Researcher: A phenylalanine on one strand of this target meets both helices and a strand of an 87-residue minibinder. The target is the RusA family crossover junction endodeoxyribonuclease from Helcococcus kunzii.

Its sequence is: MEDRQKNNIIEFFIPLEDVPTKTAQEQRINCVNNKPIVYKDKELEDIENLFCGHLFSYTPDKPIKGPISLTTKWLFKNNGSHKNGEWKETKPDTTNLIKLFEDCMTKVGFWGDDCQVASNLIQKFWADIPGIYVKIEKL

The starting binder is: GELIFDKSDFSEEDLEFLVKFLSKNILVVDFDVNGKNVETIISADEEKRVINVKFKSKKELSEKDLKEFREAVRKYLISLAYFLKPN

Structure prediction before any mutation:
């Protein structure tokens, strides 16, 4: 644990049989008595709990200070229709994936505010090994 | 149960990456082997250059199941190296 943070790098892989495709852009606004009400989709809440549950194992002892470079590789289960390592060119959008994931990382204590993420590389693939690779580098 | 992987199972490049990554990052993952769930913990010893796999299953694993499980884990690790190595 200590040696990983000495090099200003946190790296891990989260195996997930089904990488979620629903994203924060699916929040909905309803009107009740002519007033808009913003509410959180139950399915999104379940996905956030899933992410937070896996992320707790990798949180640093103290929130990271200063600017951060974040790399994530999203590996979606390939059911025979695609080559292992083929770029995924279908939903979900990378920007929507990372917004939800960064919110979860902030919640569990990787950093104080996700505005600290100054460099963001997001890749998604069809893969034989479904999951999420995460690399956090203090700049 | 336990399995050990070493230089006989991977290319030198893949082994080097895998032992370095898994010495710092324990993986907890389940495998399905002929309908049997195999709970698996994967780690590594960088000095010995070996990958250690601890596993258990509620259902008993035959010799055929064990051979298939070993190959499934090896293929999993090859893919891990493929995706996670720096470009």
């Amino acid at each position: 644990m200590e040696d990983r943070q000495k090099n200003n790098i946190i790296e891990f892989f989260i195996p997930l049989e089904d990488v979620p495709t629903k994203t924060a852009q699916e929040q909905r606004i309803n009107c009740v008595n002519n007033k808009p009400i913003v509410y959180k989709d139950k399915e999104l809440e379940d996905i956030e709990n899933l992410f937070c549950g896996h992320l707790f194992s990798y949180t640093p002892d103290k929130p990271i200070k200063g600017p951060i470079s974040l790399t994530t590789k999203w590996l979606f289960k390939n059911n025979g229709s695609h080559k292992n390592g083929e770029w995924k060119e279908t939903k979900p959008d990378t920007t929507n994936l990372i917004k939800l994931f960064e919110d979860c990382m902030t919640k569990v204590g990787f950093w104080g505010d996700d505005c600290q993420v100054a460099s963001n590389l997001i890749q998604k693939f069809w893969a034989d090994i479904p999951g999420i690779y995460v690399k956090i580098e203090k700049l | 149960g336990e399995l050990i992987f070493d230089k006989s199972d991977f290319s030198e490049e893949d082994l080097e990456f895998l032992v370095k990554f898994l010495s710092k990052n324990i993986l907890v993952v389940d495998f399905d082997v002929n309908g049997k769930n195999v709970e698996t913990i994967i780690s590594a010893d960088e000095e010995k250059r070996v990958i250690n796999v601890k596993f258990k299953s509620k259902k008993e694993l035959s010799e055929k199941d064990l051979k298939e499980f070993r190959e499934a884990v090896r293929k999993y690790l090859i893919s891990l190296a493929y995706f996670l190595k720096p470009n």

How do they fit together?

Modeller: That residue is target F13, contacted by binder F21, L27, L80 and L84. The binder's second helix also lays Y76, S79, L80 and F83 against target I129. All structures and outcomes here are computed, and no experiment confirms them. Each variant is compared with its parent, the best design so far.

Researcher: What do Y76L and L84E do?

Modeller: They are predicted to be severely damaging. In the parent, Y76 rests on target I129, and L84 on target F13 and Y133. The variant has no reliable placement. Putting a carboxylate against aromatic rings is a plausible cost, but shrinking position 76 could also matter.

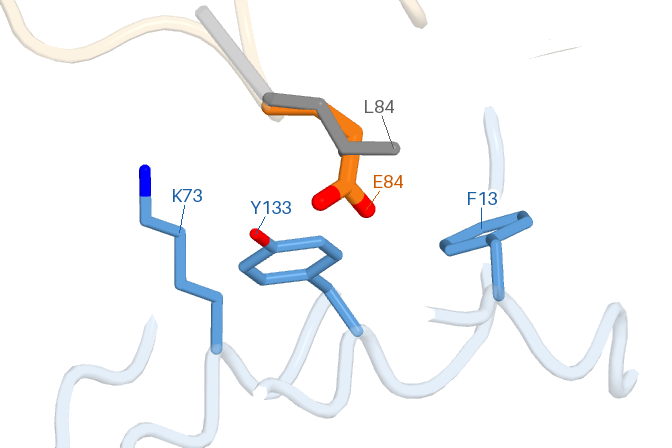
Binder L84E near target F13, K73 and Y133, with the variant laid onto the parent's pose, the old side chain gray, the new one orange and target residues blue. These views use one predicted model apiece and draw its polar contacts as dashes; a bond that most other predictions lack is treated as absent in the text.

Researcher: And K24R, I26P and V29L?

Modeller: This variant is predicted to bind more tightly and becomes the parent. Binder R24, in the first helix, grazes target Q5, where lysine made no lasting contact. Loop position 26 stays off the target, and strand position 29 keeps its contact with target P15. Proline may stiffen the loop, but the contacts do not explain the gain.

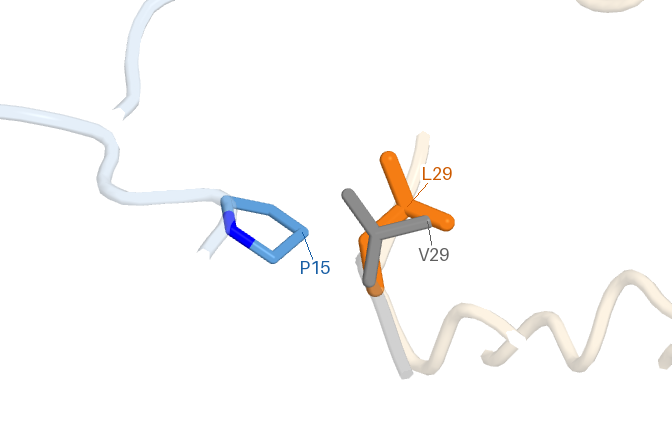
Binder V29L beside target P15.

Researcher: What about F83L with L84Y?

Modeller: The pair is far less likely to bind, by the model. Binder F83 normally lies against target L75, N84, G85, F125, A127 and I129, with binder L84 on the neighbouring aromatics. No dependable pose emerges, so a poor fit from removing one ring and adding another is only an inference.

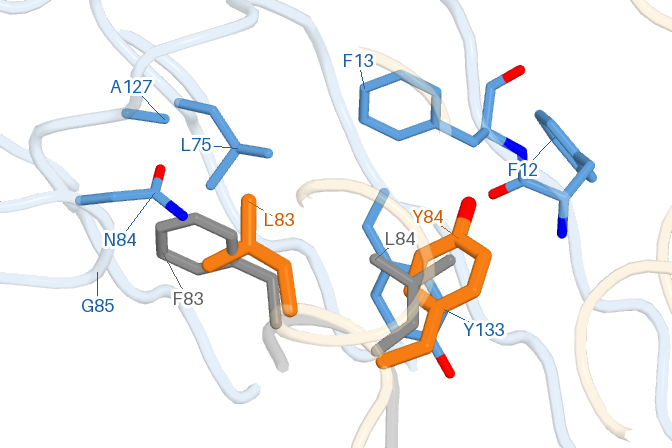
Binder F83L and L84Y with target F13, L75, A127 and Y133.

Researcher: How do F21M, L29F and L80P fare?

Modeller: Binding is predicted to be much weaker. The parent's F21 covers target E11, F12 and F13, its L29 meets target P15, and its L80 bridges target F13 and I129. The new contacts are uncertain. Proline lacks a backbone NH and may disrupt the second helix, though its effect is not isolated.

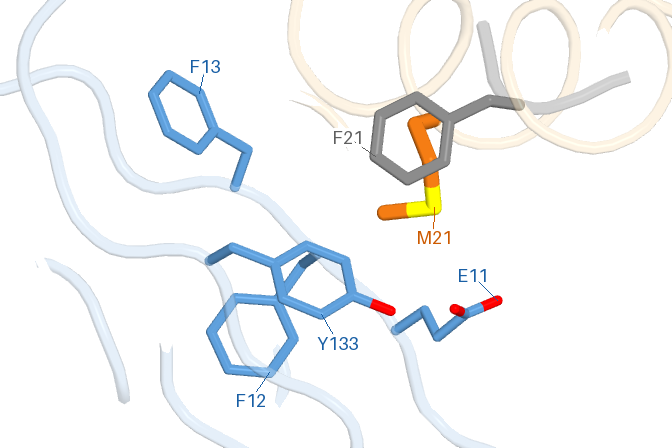
Binder F21M with target E11, F12, F13 and Y133.

Researcher: And F21M with L27F and D30Q?

Modeller: This too is far less likely to bind, by the model. Binder F21 and L27 both touch target F13 in the parent, while binder D30 has no steady partner. The variant cannot be placed with confidence. Sharing F21M with the previous variant makes loss of that ring a suspect, without proving it.

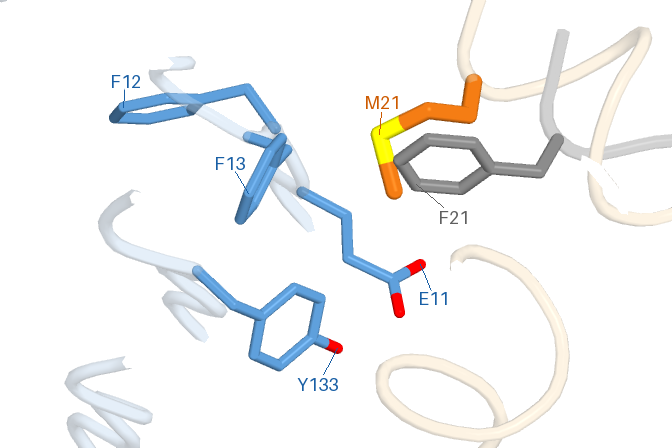
Binder F21M against target E11, F12, F13 and Y133.

Researcher: What happens with F17E and K20R in the first helix?

Modeller: They are predicted to be advantageous, and both carry forward. Neither position held a steady contact before, but binder R20 now forms a salt bridge with target E11, perhaps helped by arginine's reach and broad charged group. Binder E17 stays off the target, where a polar residue should suit the solvent.

Elsewhere, binder S79 and K85 gain backbone hydrogen bonds to target N84 and K73 respectively, and binder Y82 meets target G85. Binder F83 leaves target I129, and binder L84 leaves target F13.

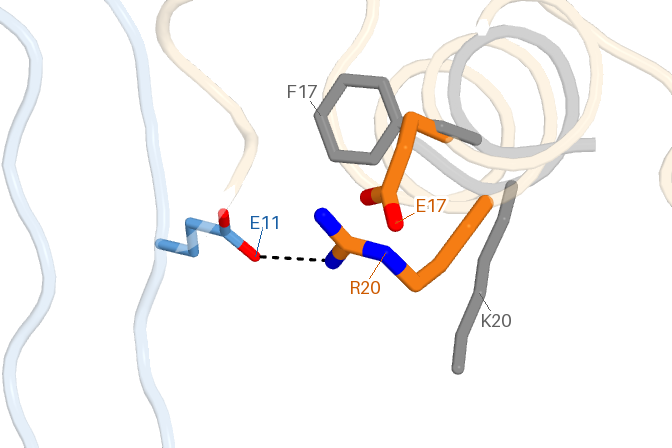
Binder K20R and F17E with target E11.

Researcher: What about N25S and L27I?

Modeller: By the model, this variant is more likely to bind, so it is the new parent. Binder S25 keeps asparagine's hydrogen bond to the backbone of target E11 and adds packing against target F12. Binder I27, whose branched side chain suits a strand, retains target F13 and also reaches P15. Binder F21 picks up target Y133. The fit appears snugger, though neither mutation can take sole credit.

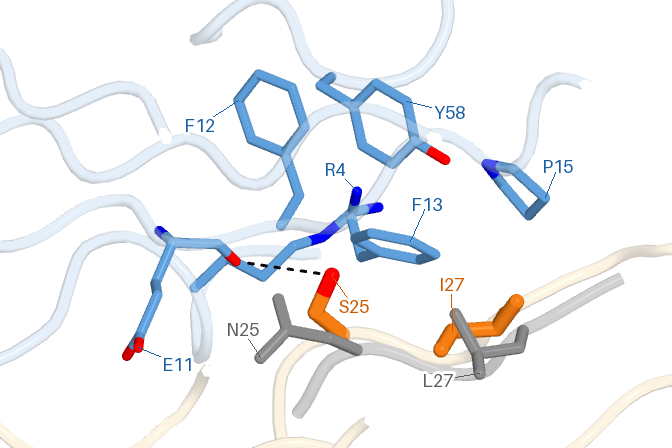
Binder N25S and L27I with target E11, F12, F13 and P15.

Researcher: And S25D, S79H and L80F?

Modeller: Together they are predicted to be very damaging. Binder D25 touches target F12 and Y58 but loses the hydrogen bond to E11, and binder I27 slips off target P15. Binder H79 gains a hydrogen bond to target D128, while binder F80 keeps leucine's partners. An acid near target E11, without that backbone bond, may outweigh the additions.

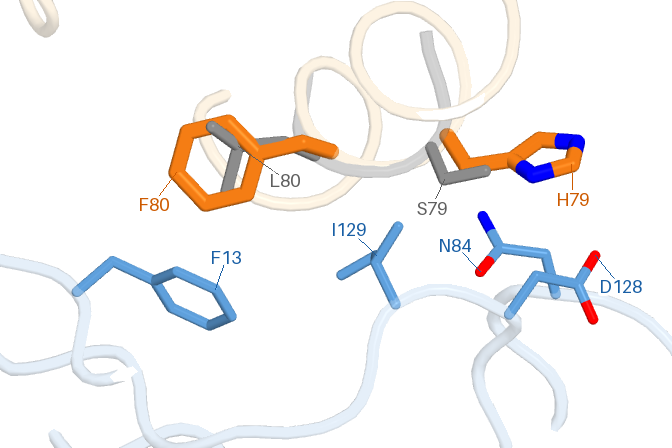
Binder S79H and L80F with target F13, N84, D128 and I129.

Researcher: What does swapping isomers, I27L and L80I, do?

Modeller: The variant is predicted to bind more weakly. Binder L27 keeps target F13 but loses P15, while position 80 still touches target F13 and I129. Binder N87 gains a hydrogen bond to target K73. The lost packing could be responsible, as could isoleucine's poorer suitability for a helix.

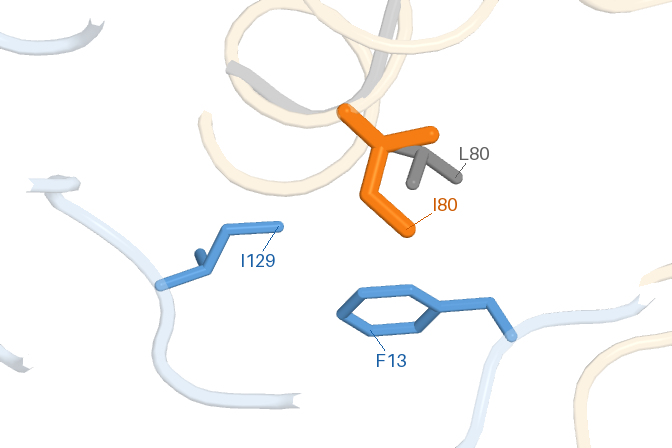
Binder L80I with target F13 and I129.

Researcher: How about F21E and L29F?

Modeller: Much weaker binding is predicted. Binder F21 spanned target E11, F12, F13 and Y133, whereas glutamate touches only E11, bringing like charges together. Binder S25 also loses its hydrogen bond there. Binder F29 still meets target P15, so repulsion and lost aromatic packing at position 21 seem the likelier explanation.

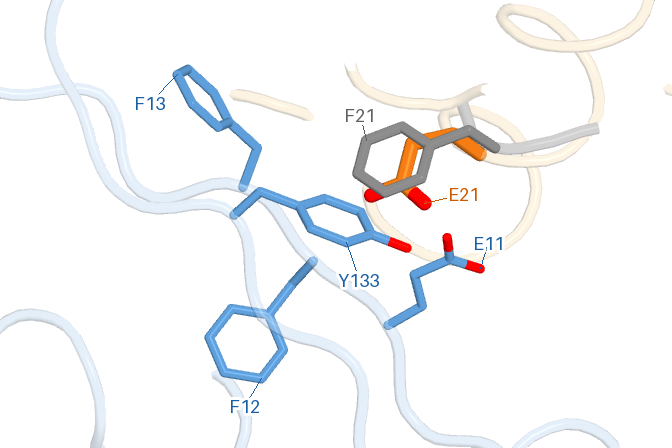
Binder F21E with target E11, F12, F13 and Y133.

Researcher: And Y76E with S79K?

Modeller: The model makes this pair far less likely to bind. Both positions still touch target I129, and binder K79 reaches target D128, but binder I27 loses target P15. Two charged side chains are probably poor company for an isoleucine previously covered in part by a ring.

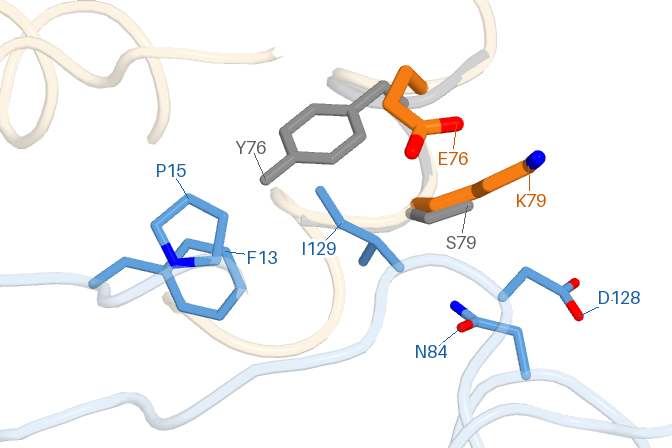
Binder S79K and Y76E with target N84, D128 and I129.

Researcher: What do L80F and Y82N do?

Modeller: They are predicted to be tolerated, with little change, and the parent stays. Binder F80 retains target F13 and I129. Binder N82 only brushes target N84 and G85, where tyrosine rested on G85, and binder F83 regains target I129. Unless the effects cancel, both positions have some latitude, which points toward S25D or S79H in the earlier L80F variant.

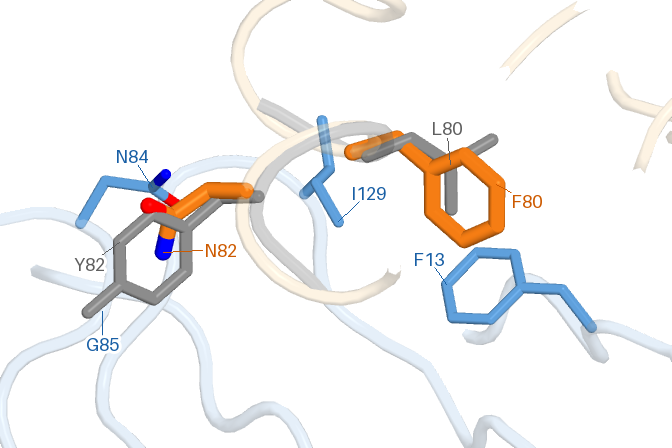
Binder L80F and Y82N with target F13, N84, G85 and I129.

Researcher: What about L80I, Y82I and F83L?

Modeller: This combination is predicted to bind far more weakly. Binder L83 keeps target L75 but turns toward F13, K73 and Y133, abandoning N84, G85, F125 and A127. Binder I82 just grazes target N84, and binder I80 keeps its partners. Binder F21 and L84 both lose target Y133, and binder S79 loses its backbone bond. Leucine seems unable to fill the ring's place.

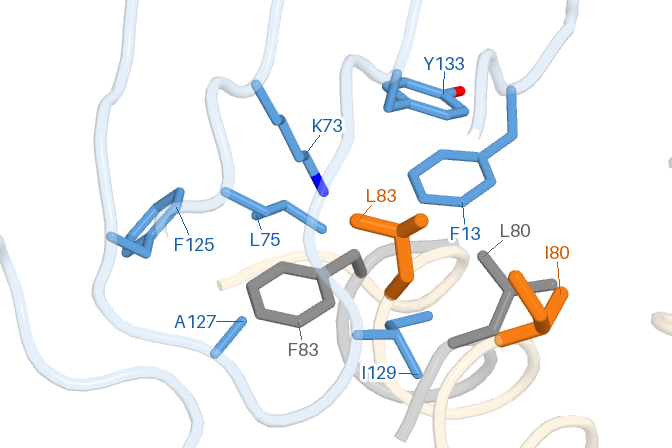
Binder F83L and L80I with target F13, L75, F125, A127 and Y133.

Researcher: And S25P with F83S?

Modeller: They are predicted to be highly damaging. Binder P25 trades target E11 and F12 for Y58, and proline cannot donate a hydrogen bond. Binder S83 keeps the backbone bond to target K73 but none of the ring's packing. Binder Y82 now touches target N84, while binder S79 loses its bond to it. Either stripped site could account for the loss.

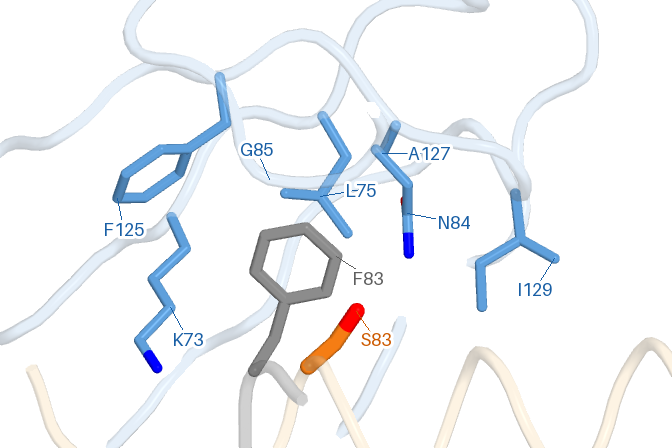
Binder F83S with target K73, L75, N84, G85, F125 and A127.

Researcher: How do Y76F, Y82F and L84E fare?

Modeller: By the model, the variant is much less likely to bind. The pose shifts: binder F76 adds target F13 to I129, and binder F82 moves from target G85 to K73 and Y133. Binder E84 has no lasting contact where leucine met target Y133. Both variants carrying L84E fare badly, suggesting that this position needs a nonpolar residue.

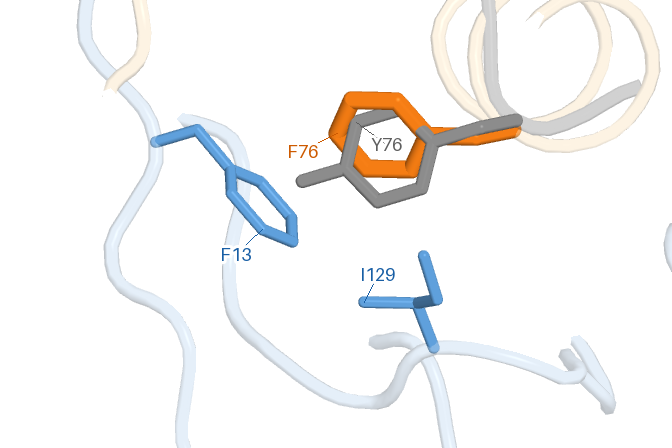
Binder Y76F with target F13 and I129, the old binder laid onto the new pose.

Researcher: What about V28K, L80G and F83W?

Modeller: These are predicted to weaken binding greatly. Position 28 still only skims target P15. Binder G80 loses target F13 and hardly reaches I129, while binder W83 keeps most of phenylalanine's partners, exchanging target N84 for I129. Binder F21, S79 and Y82 also lose contacts. Glycine may leave a gap and loosen the helix, so tryptophan cannot be judged alone.

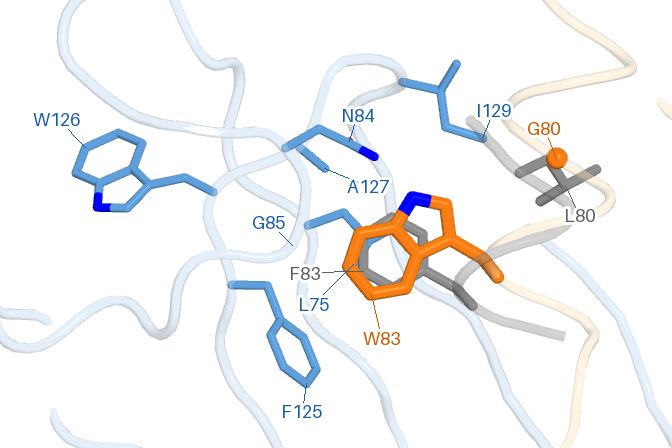
Binder F83W and L80G with target L75, G85, F125, A127 and I129.

Researcher: And S25W, Y82Q and F83Y?

Modeller: The variant is predicted to bind much more weakly. Binder W25 keeps the bond to target E11 but packs against I10 and E11 instead of F12. Binder Q82 trades packing on target G85 for a hydrogen bond to N84. Binder Y83 retains the ring's contacts and adds hydrogen bonds to both those residues. However, binder F21 loses target Y133, and binder S79 its backbone bond. The contacts do not clearly explain so large a drop, though burying polar groups may cost more than their bonds repay.

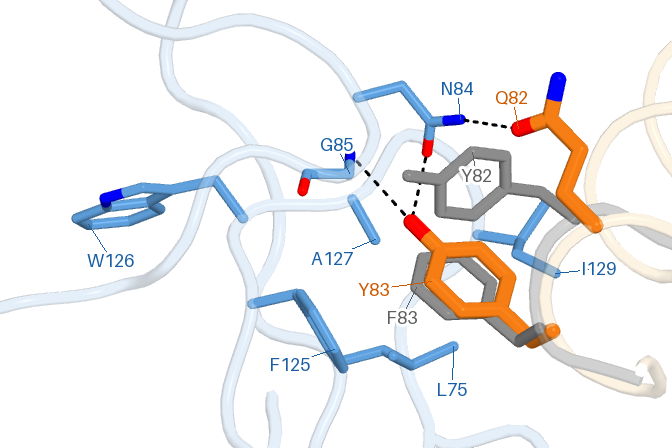
Binder F83Y and Y82Q with target L75, N84, G85, F125 and A127.

Researcher: Which design comes out best?

Modeller: The one carrying F17E, K20R, K24R, N25S, I26P, L27I and V29L. It is predicted to bind far more tightly than the start, with a confidently modelled interface in which binder R24 now rests on target D3 and R4.

Its sequence is: GELIFDKSDFSEEDLEELVRFLSRSPIVLDFDVNGKNVETIISADEEKRVINVKFKSKKELSEKDLKEFREAVRKYLISLAYFLKPN

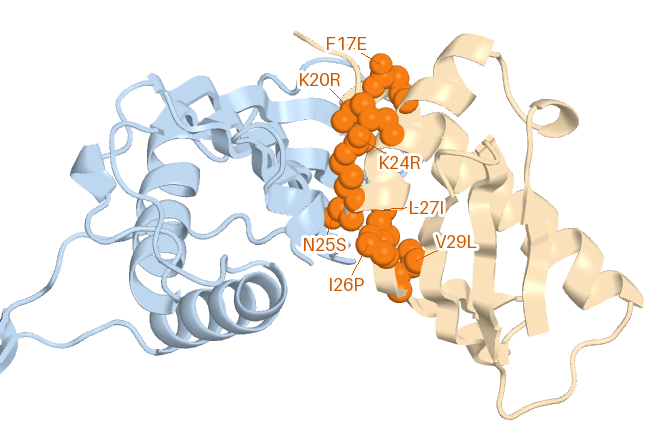
The whole final complex, with the target pale blue, the binder pale orange and side chains that differ from the start as orange spheres.

Researcher: What does this target want from a binder?

Modeller: The predictions favor a nonpolar core with polar contacts at its edge, although grouped mutations leave individual preferences inferred. Keep phenylalanine at binder 21, over target E11 to F13, and at binder 83, against target L75, F125 and A127. Support them with binder I27 and L29 on target P15, binder Y76 and L80 on target I129, and binder L84 on target Y133. Phenylalanine at binder 80 also appears acceptable. Around target E11, the predictions favor binder R20 for the salt bridge and a small donor, S25, for the backbone bond.

They disfavor variants that put acids at binder 21, 25, 76 or 84, put proline or glycine at 80, or replace either key phenylalanine, even when new hydrogen bonds appear.